The target is an (S)-ureidoglycine aminohydrolase cupin domain-containing protein from Actinomycetes.

Target sequence, whose residues carry no prefix: MTALPAAGTAVVDLVLAHEPLPADEVMSGAPTTAIAVLDDTGDREIGIWEMTPGTARDTEVDELFIVLSGRAIVVFEDPWLPDLEVGPGSVVRLAEGMRTTWTVTETLRKVYIA

Starting antibody Fv, numbered sequentially along its heavy (H:) and light (L:) chains: VH: QVQLQESGPGLVKPSETLSLTCTVSGFTSSKYTIHWVRQAPGKGLEWLGVIKLTGRTGYNTPFTSRLTISVDTSKNQFSLKLSSVTAADTAVYYCARLDFSLSTHWGQGTLVTVSS VL: EIVLTQSPDFQSVTPKEKVTITCRASQSVYSFLHWYQQKPDQSPKLLIKHASTLESGIPSRFSGSGSGTDFTLTINSLEAEDAATYYCQQAKSLPWTFGQGTKLEIK

Here is the predicted structure of the unmutated complex.
């Protein structure tokens, strides 16, 4: 278990360990992702997610996220929703069961609450 | 205010093409989808298809060979064309913006009758 | 294609009574299930979105519940103006589908 300290945590410059995405999720490029859990002691997980440039499919969970840096386009395949451009300062809510395609053009780091 | 208005001929002959326009106004931005839904007299609602502003579409399976949905973003107009119509295509046709995360809006509907 | 089956098809009800309409999906639609009211010669009117969220301007006597495959619309203390046909609609996967409708009439 990891807990956020009462003093908070600086996340912008945190160095993250990346892994390649599974090949069956990758549509183009060679994107990698990293996850760092900041707090998982309550009913929700708070963490950092980062993805390097490329295009990959994902199935989402219930989540609120805030983009710290980078740029991407999120295409919603199921349900059918308008395309969403995200960049620094974007606040987005995703729902469980959404199938998405992420095209990252600048390495994107987000804080998530799931 | 957001408004959607269907327009087109109320009468179409069998074997011809049904052609409708949905004119959208009152949006100040930018990304939305337009759905087409129809309702035969005394029957339930039937989803026909959807278009994104990029022009990407999705169609209900029975209509994939006959249905074309398109957009002219310079005029804020969406078009529906249904070819080879029969009496079974007689219905009220609706266009709708169905963004359940923000707002939903339906047109008032337009009756199209397919008759000789 | 996801089939939605409503129950009942028709119900005659007395004002002030509680009315329950169910919608069963042939496969999971998660929370992407919406409820509409339609009166004669009118466009459908959204009541409930995402299974349980009341649309702005809709009276609080309407509520929705469920997730996955089983969903319920409840009218808690029916009013005469609630006589209409009610549809559930899934927006999880294309093609989007509607239930067959439930017609409510006032006794």
């Amino acid at each position: 278990m990891t807990a956020l300290p009462a003093a908070g945590t600086a996340v912008v410059d945190l160095v993250l360990a990346h892994e390649p995405l599974p090949a069956d999720e990758v549509m183009s490029g060679a994107p990698t992702t990293a996850i760092a859990v900041l707090d998982d002691t309550g009913d929700r997980e708070i963490g950092i997610w980062e993805m390097t440039p490329g295009t990959a499919r994902d199935t989402e969970v219930d989540e609120l996220f805030i983009v710290l840096s980078g740029r991407a386009i999120v295409v919603f395949e199921d349900p059918w929703l308008p395309d969403l451009e995200v960049g620094p300062g974007s606040v987005v809510r995703l729902a469980e069961g959404m199938r998405t395609t992420w095209t990252v053009t600048e390495t994107l780091r987000k804080v998530y609450i799931a | 205010q957001v408004q959607l208005q269907e327009s087109g001929p109320g009468l179409v002959k069998p074997s011809e093409t049904l052609s409708l326009t949905c004119t959208v106004s009152g949006f100040t931005s930018s990304k939305y989808t337009i759905h087409w839904v129809r309702q035969a007299p005394g029957k339930g609602l039937e989803w026909l298809g959807v278009i994104k502003l990029t022009g990407r579409t999705g169609y209900n399976t029975p209509f994939t060979s006959r249905l074309t949905i398109s957009v002219d973003t310079s005029k804020n107009q969406f078009s529906l064309k249904l070819s080879s119509v029969t009496a079974a295509d007689t219905a009220v046709y609706y266009c709708a913006r169905l963004d359940f995360s923000l707002s939903t809006h339906w047109g008032q509907g337009t009756l199209v009758t397919v008759s000789s | 294609e996801i089939v939605l089956t409503q129950s009942p098809d028709f119900q005659s009800v007395t004002p002030k009574e509680k009315v329950t309409i169910t919608c069963r999906a042939s496969q999971s639609v998660y929370s992407f299930l919406h409820w509409y009211q339609q009166k004669p010669d009118q466009s459908p009117k959204l009541l409930i979105k995402h299974a349980s969220t009341l649309e702005s301007g809709i009276p609080s006597r309407f509520s929705g519940s469920g997730s996955g495959t089983d969903f319920t619309l409840t009218i808690n203390s029916l009013e005469a103006e609630d006589a209409a046909t009610y549809y559930c609609q899934q927006a999880k996967s294309l093609p989007w589908t509607f239930g067959q409708g439930t017609k409510l009439e006032i006794k």

All structures and changes in binding described here are computational predictions, not experimental observations.

## Step 1: H:Thr54 and L:Lys92

With the changes H:T54N/L:K92Y, the binder ends up with better predicted binding. In CDR-L3, L:Lys92 forms a salt bridge with the target's Asp78 but also sits near the like charge of Arg99. Tyrosine instead lies against Asp78, Pro79 and Gly97, and hydrogen bonds to Arg99 and the Gly97 backbone. A neutral, polar ring plausibly suits this patch of mixed charge. In CDR-H2, either residue at H:54 only grazes Asp83, though its contribution cannot be separated out. Both changes enter the working design.

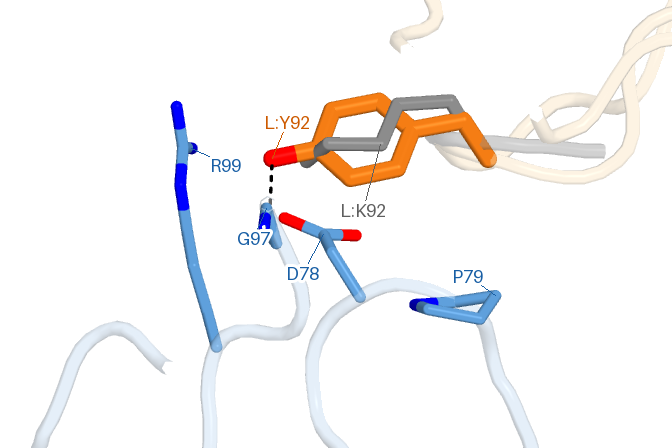
L:K92Y beside Asp78, Pro79, Gly97 and Arg99, with the old side chain in gray, the new one in orange and target residues in blue. Dashes in these pictures mark polar contacts in a single prediction; the description keeps to bonds found in a majority of the models.

## Step 2: L:Tyr92

With L:Y92S, predicted binding weakens. Serine keeps a hydroxyl but only skims Asp78, Pro79 and Arg99, giving up the tyrosine's packing and hydrogen bonds. A new contact between H:Asp99 and Pro82 does not compensate. A hydroxyl evidently offers little without the reach and surface of the ring, so L:Tyr92 stays.

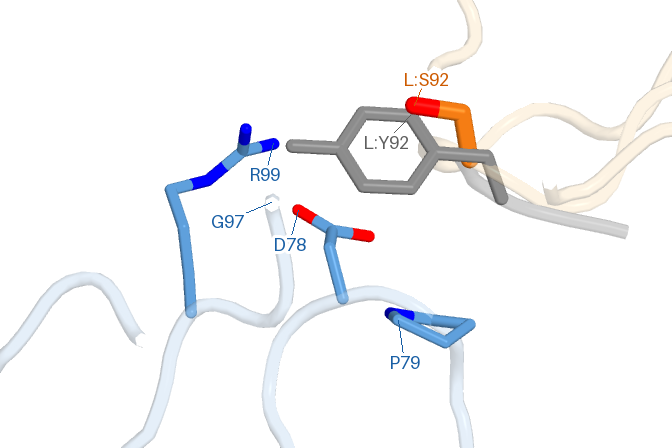
L:Y92S beside target residues Asp78, Pro79, Gly97 and Arg99.

## Step 3: L:Phe32 and L:Ala91

Carrying L:F32Y/L:A91S, the binder is expected to attach far less firmly. In CDR-L1, L:Phe32 rests against Pro79, Ala95 and Met98, whereas tyrosine retains only Pro79. Serine at L:91 remains marginal, brushing Trp80 as well as Pro79. Both changes bring hydroxyls to a largely nonpolar surface, where shedding water may be costly. Neither is kept.

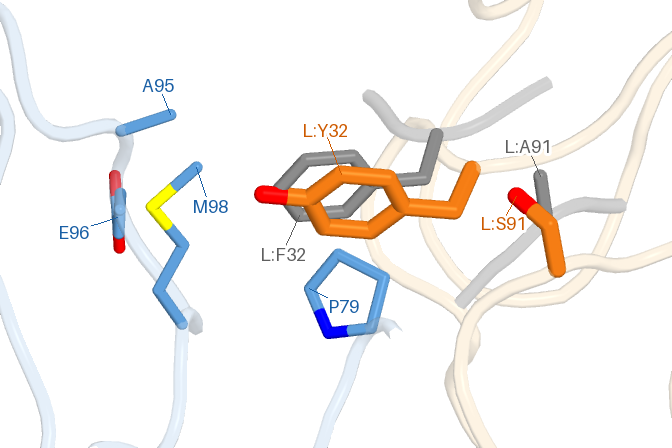
L:F32Y/L:A91S beside target residues Pro79, Ala95, Glu96 and Met98.

## Step 4: H:Tyr32

As for H:Y32R, the binder ends up binding far worse in the model. H:Tyr32, in CDR-H1, hardly reaches Pro82, so its direct contact does not explain the loss. The variant cannot be placed reliably on the target, leaving the arginine's contacts unknown. The tyrosine may support the shape of its own loop, and it is retained.

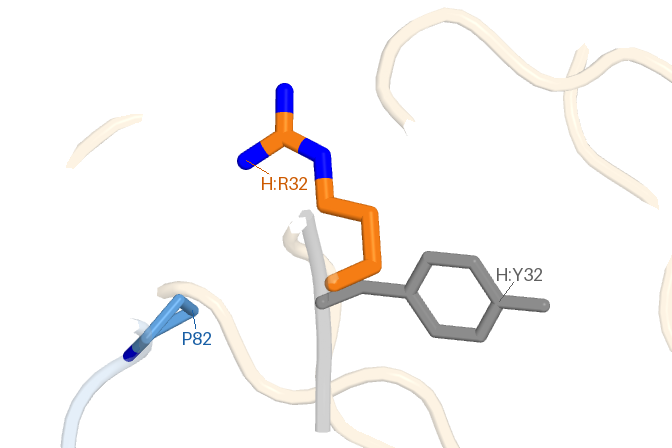
H:Y32R near target residue Pro82.

## Step 5: L:Phe32 and L:Tyr92

With L:F32Y/L:Y92T, predicted binding weakens greatly. In the working design both rings meet Pro79, with L:Phe32 extending to Ala95 and Met98, and L:Tyr92 to Asp78, Gly97 and Arg99. The variant has no dependable bound structure. Threonine is probably too short, as serine seems to be, but either change could be responsible and both are discarded.

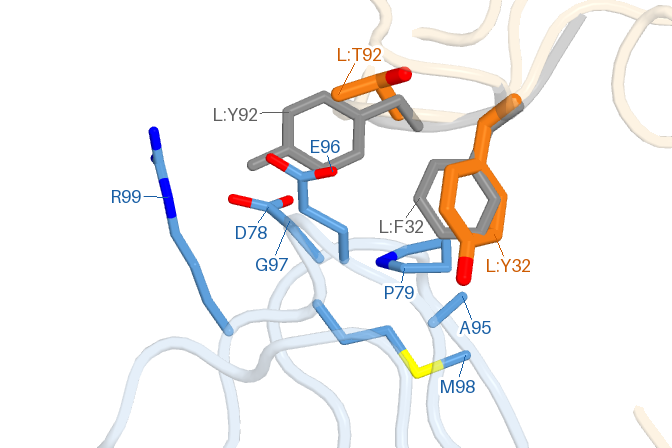
L:F32Y/L:Y92T laid onto the earlier design's pose, with target residues Asp78, Pro79 and Ala95 through Arg99.

## Step 6: H:Lys31 and L:Tyr92

Carrying H:K31R/L:Y92M, the binder is predicted to attach much less firmly. In CDR-H1, arginine trades the salt bridge between H:Lys31 and Glu85 for packing against Leu84 and a hydrogen bond to the Asp83 backbone. L:Met92 still meets Asp78 and Gly97 but loses Pro79 and the tyrosine's hydrogen bonds. A flexible, nonpolar chain may be a poor substitute for the phenol, although the arginine could share the blame. The working design stands.

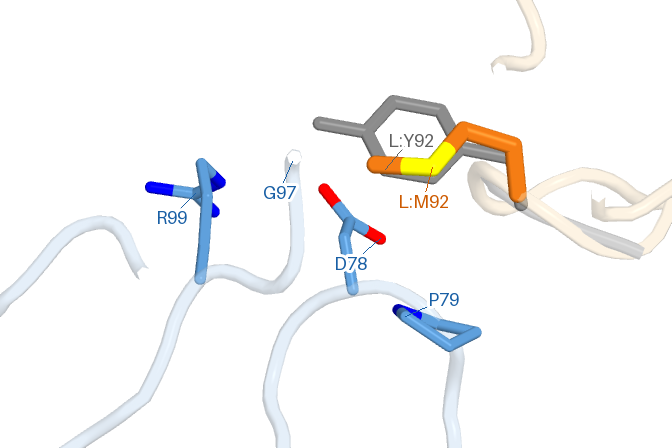
L:Y92M beside target residues Asp78, Pro79, Gly97 and Arg99.

## Step 7: H:Lys31 and H:Arg56

As for H:K31A/H:R56Y, the binder ends up with better computed binding. H:Ala31 gives up the salt bridge to Glu85 and only brushes Pro82. In CDR-H2, H:Arg56 pairs with Glu77 and lies against Trp80, while its tyrosine replacement just grazes Trp80. These reduced contacts do not explain the gain, though exposed salt bridges are often worth little because water already satisfies the charges. Both changes are carried forward.

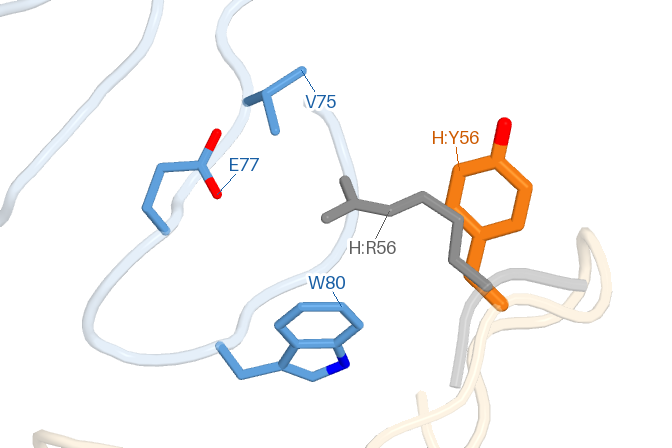
H:R56Y beside target residues Val75, Glu77 and Trp80.

## Step 8: L:Ala91

With L:A91F, predicted binding improves greatly. The alanine in CDR-L3 scarcely reaches Pro79, but phenylalanine packs against it, and aromatic faces are good partners for proline rings. The heavy chain also gains contacts: H:Ala31 settles against Pro82, and H:Thr33 and H:Leu98 against Leu81. Filling this space appears to seat the target loop better across both chains. L:Phe91 joins the working design.

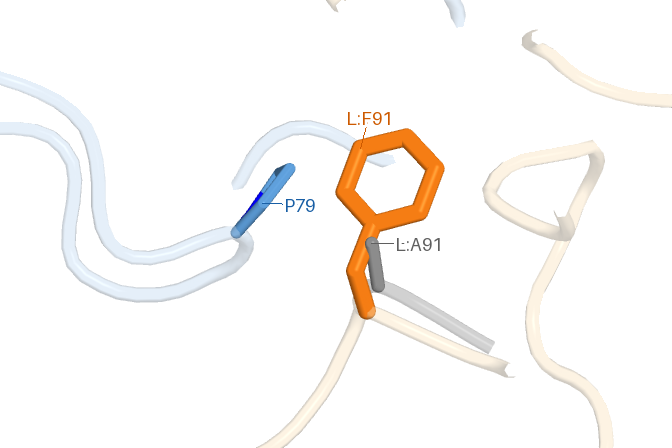
L:A91F beside target residue Pro79.

## Step 9: H:Val50

Carrying H:V50T, the binder is expected to attach with about equal firmness. Threonine resembles valine in shape, preserves this CDR-H2 position's packing against Trp80, and adds a hydrogen bond to it. H:Thr33 and H:His35 also close onto Trp80, the former bonding to its backbone. The added interactions may only repay the cost of burying a polar group. H:Val50 stays.

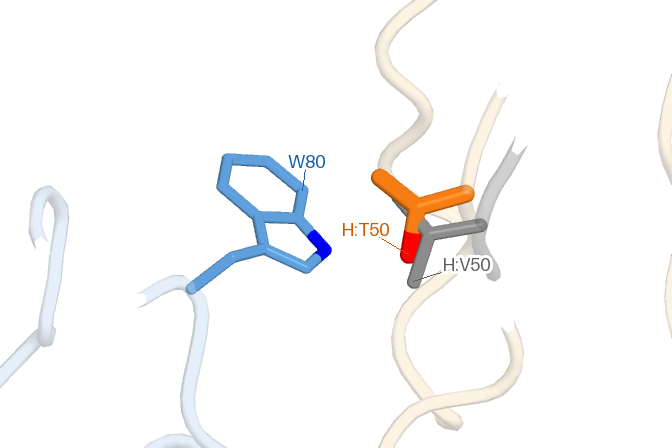
H:V50T beside target residue Trp80.

## Step 10: H:Asn54 and L:Phe91

As for H:N54S/L:F91A, the binder ends up with far worse predicted binding. H:Ser54 loses the asparagine's faint touch on Asp83. Alanine at L:91 withdraws from Pro79, and the heavy-chain contacts with Leu81 and Pro82 gained in step 8 disappear. Since that step isolates L:91, losing the ring is the likely main cause. Neither change is kept.

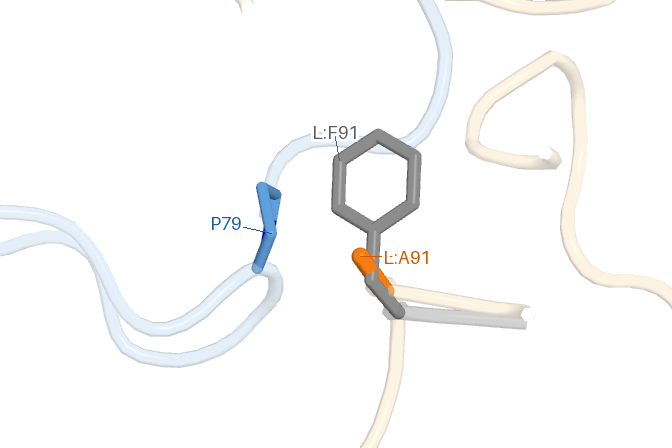
L:F91A beside target residue Pro79.

## Step 11: H:Lys52 and L:Ser93

With H:K52H/L:S93K, predicted binding holds steady. In CDR-H2, H:Lys52 lies along Trp80 and forms a salt bridge with Asp83. Histidine loses that bridge but packs against Trp80, Pro82 and Asp83 and hydrogen bonds to the backbone of Leu81 and Asp83. In CDR-L3, L:Lys93 turns a slight contact with Asp78 into packing and a salt bridge. The effects may cancel, or each may be small. The working design is unchanged.

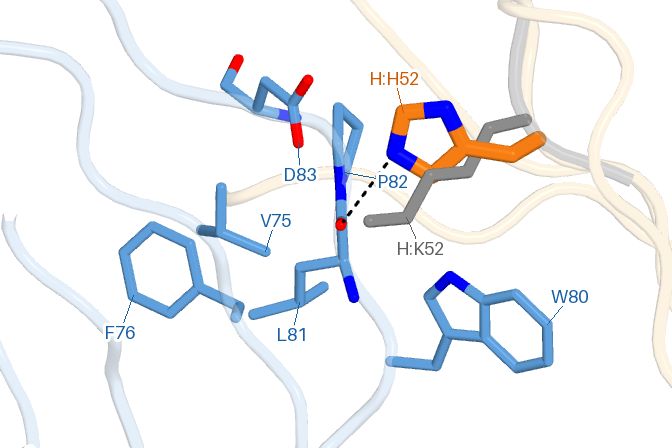
H:K52H beside target residues Val75, Phe76 and Trp80 through Asp83.

## Step 12: H:Val50 and L:Tyr92

Carrying H:V50M/L:Y92F, the binder is predicted to attach less firmly. H:Met50 meets Trp80 as valine does. L:Phe92 lies against Asp78 and Arg99, losing the tyrosine's packing with Pro79 and Gly97 and its bond to the Gly97 backbone. The hydroxyl may therefore help position the ring, although the larger methionine could also carry a cost. Both changes are dropped.

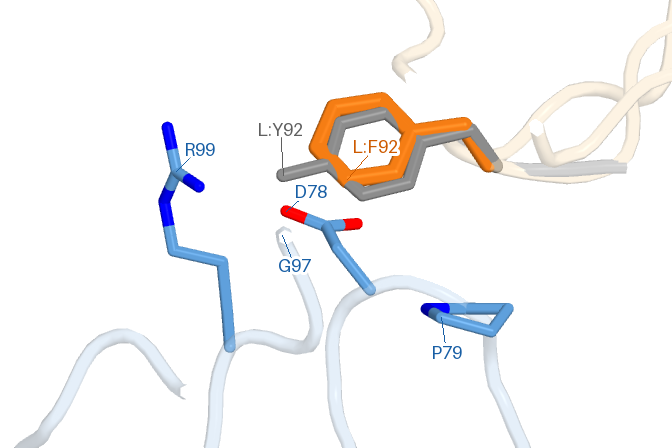
L:Y92F beside target residues Asp78, Pro79, Gly97 and Arg99.

## Step 13: H:Ala31 and H:Thr104

As for H:A31S/H:T104Y, the binder ends up binding worse in the model. Serine keeps the alanine's contact with Pro82, and neither residue at H:104, in CDR-H3, engages the target consistently. Elsewhere, H:Thr33 loses its packing against Leu81. Contacts at the changed positions do not account for the result, which may reflect an indirect shift in the loops. The working design stands.

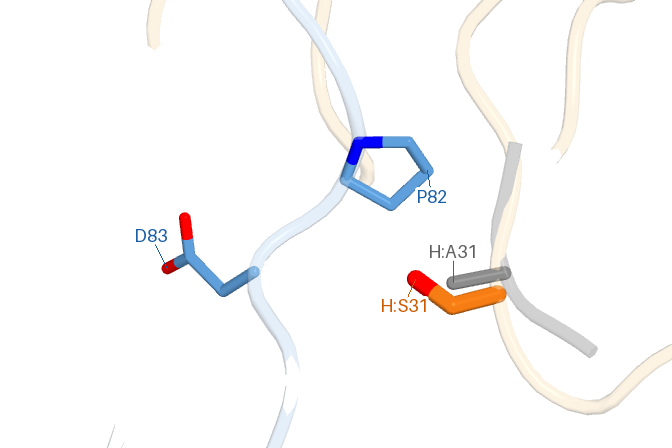
H:A31S beside target residues Pro82 and Asp83.

## Step 14: H:Thr33 and L:Phe32

With H:T33Y/L:F32W, predicted binding weakens sharply. In CDR-H1, H:Tyr33 keeps Leu81 and Pro82, adding Trp80 and a hydrogen bond to the Leu81 backbone. L:Trp32 keeps Pro79, Ala95 and Met98, but exchanges the phenylalanine's current packing against Glu96 and Gly97 for a bond to the Glu96 backbone.

Meanwhile, H:Lys52 loses its salt bridge to Asp83, H:Phe100 its packing with Leu84, and L:Phe91 its packing with Pro79. One or both larger rings may gain local contacts by displacing the target from other partners. Neither is adopted.

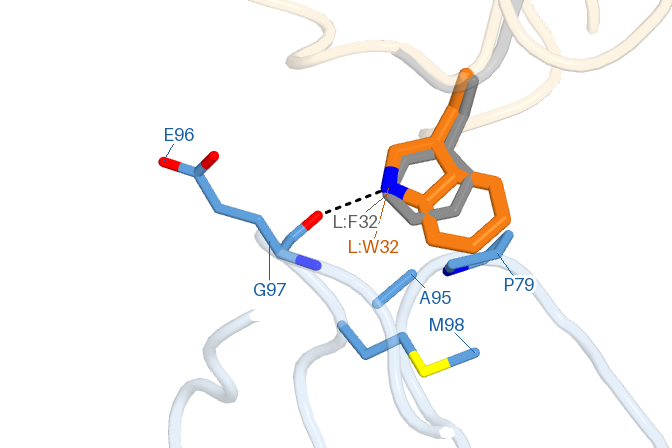
L:F32W beside target residues Pro79 and Ala95 through Met98.

## Step 15: H:Leu98 and L:Phe32

Carrying H:L98Y/L:F32Y, the binder is expected to attach less firmly. In CDR-H3, H:Tyr98 preserves the leucine's contact with Leu81. L:Tyr32 keeps Pro79 and Gly97 and bonds to the Glu96 backbone, but no longer packs against Ala95, Glu96 or Met98. H:Thr33 also slips from Leu81, and L:Phe91 from Pro79. A new hydrogen bond seems a poor return for this lost packing, and both changes are set aside.

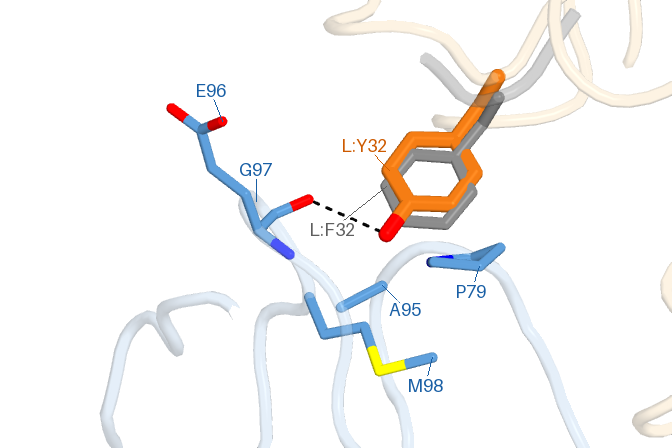
L:F32Y beside target residues Pro79 and Ala95 through Met98.

## Step 16: L:Phe91 and L:Tyr92

As for L:F91A/L:Y92K, the binder ends up with far worse predicted binding. Restoring these starting residues removes both rings from Pro79, along with the bond to Gly97. L:Lys92 regains its salt bridge and L:Ser93 its hydrogen bond to Asp78, but the lysine again sits near Arg99. The heavy-chain packing from step 8 is lost too. Polar contacts with Asp78 apparently cannot replace the aromatic pair, which stays.

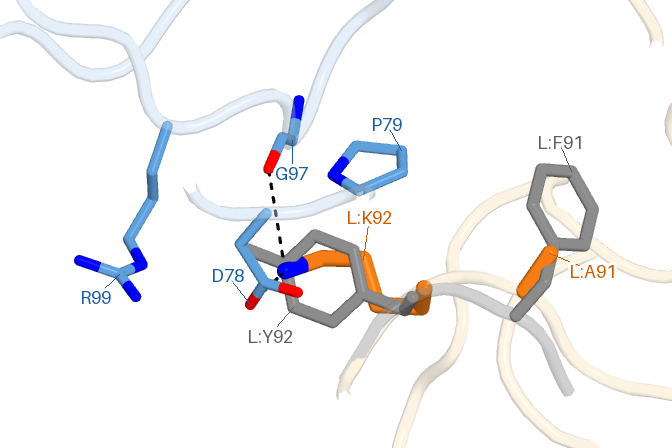
L:F91A/L:Y92K beside target residues Asp78, Pro79, Gly97 and Arg99.

## The resulting design

The best design is the one reached in step 8. It carries H:K31A/H:T54N/H:R56Y/L:A91F/L:K92Y, has a confidently modelled interface, and is predicted to bind far better than the start.

Its sequence is: VH: QVQLQESGPGLVKPSETLSLTCTVSGFTSSAYTIHWVRQAPGKGLEWLGVIKLNGYTGYNTPFTSRLTISVDTSKNQFSLKLSSVTAADTAVYYCARLDFSLSTHWGQGTLVTVSS VL: EIVLTQSPDFQSVTPKEKVTITCRASQSVYSFLHWYQQKPDQSPKLLIKHASTLESGIPSRFSGSGSGTDFTLTINSLEAEDAATYYCQQFYSLPWTFGQGTKLEIK

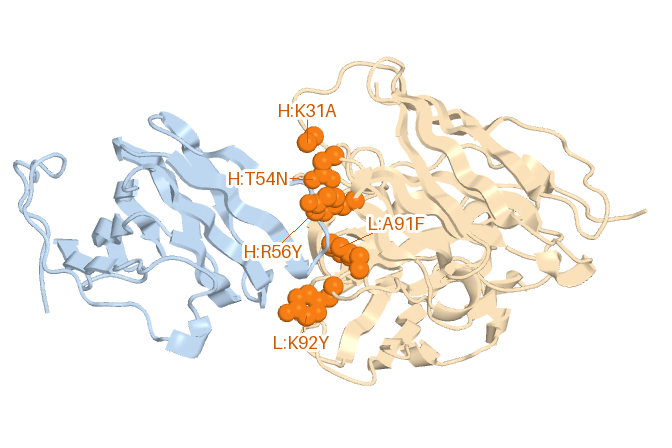
The final complex, with the target in pale blue, the binder in pale orange and side chains that differ from the start as orange spheres.

The predictions favor a largely aromatic and nonpolar surface around the target's Pro79 to Pro82 loop and the neighboring Ala95 to Met98 stretch. On the light chain, rings converge on Pro79. Phenylalanine at L:91 gives the clearest individual gain. Tyrosine is preferred at L:92, where it combines packing with a bond to the Gly97 backbone, and phenylalanine at L:32, where it covers Ala95 through Met98. L:Tyr30 adds contact with Glu96 and Gly97.

Trp80 rests against L:Leu94, H:Val50 and H:Lys52, which also pairs with Asp83. Threonine serves about equally at H:50, as does histidine at H:52 when accompanied by L:Lys93. The small H:Ala31 and H:Thr33 and the nonpolar H:Leu98, H:Phe100 and H:Leu102 together cover Leu81 and Pro82, with H:Phe100 extending to Phe76 and Leu84. The roles of L:Tyr30, L:Leu94, H:Phe100 and H:Leu102 rest on modelled contacts alone.

The predictions disfavor small side chains at L:91 or L:92, lysine beside the target's Arg99, and arginine at H:32. Variants with tyrosine or tryptophan at L:32 also fare worse, though each includes a second change. Added hydrogen bonds and salt bridges are no guarantee of better predicted binding, and the favored designs preserve the close fit of both chains around Pro79, Leu81 and Pro82.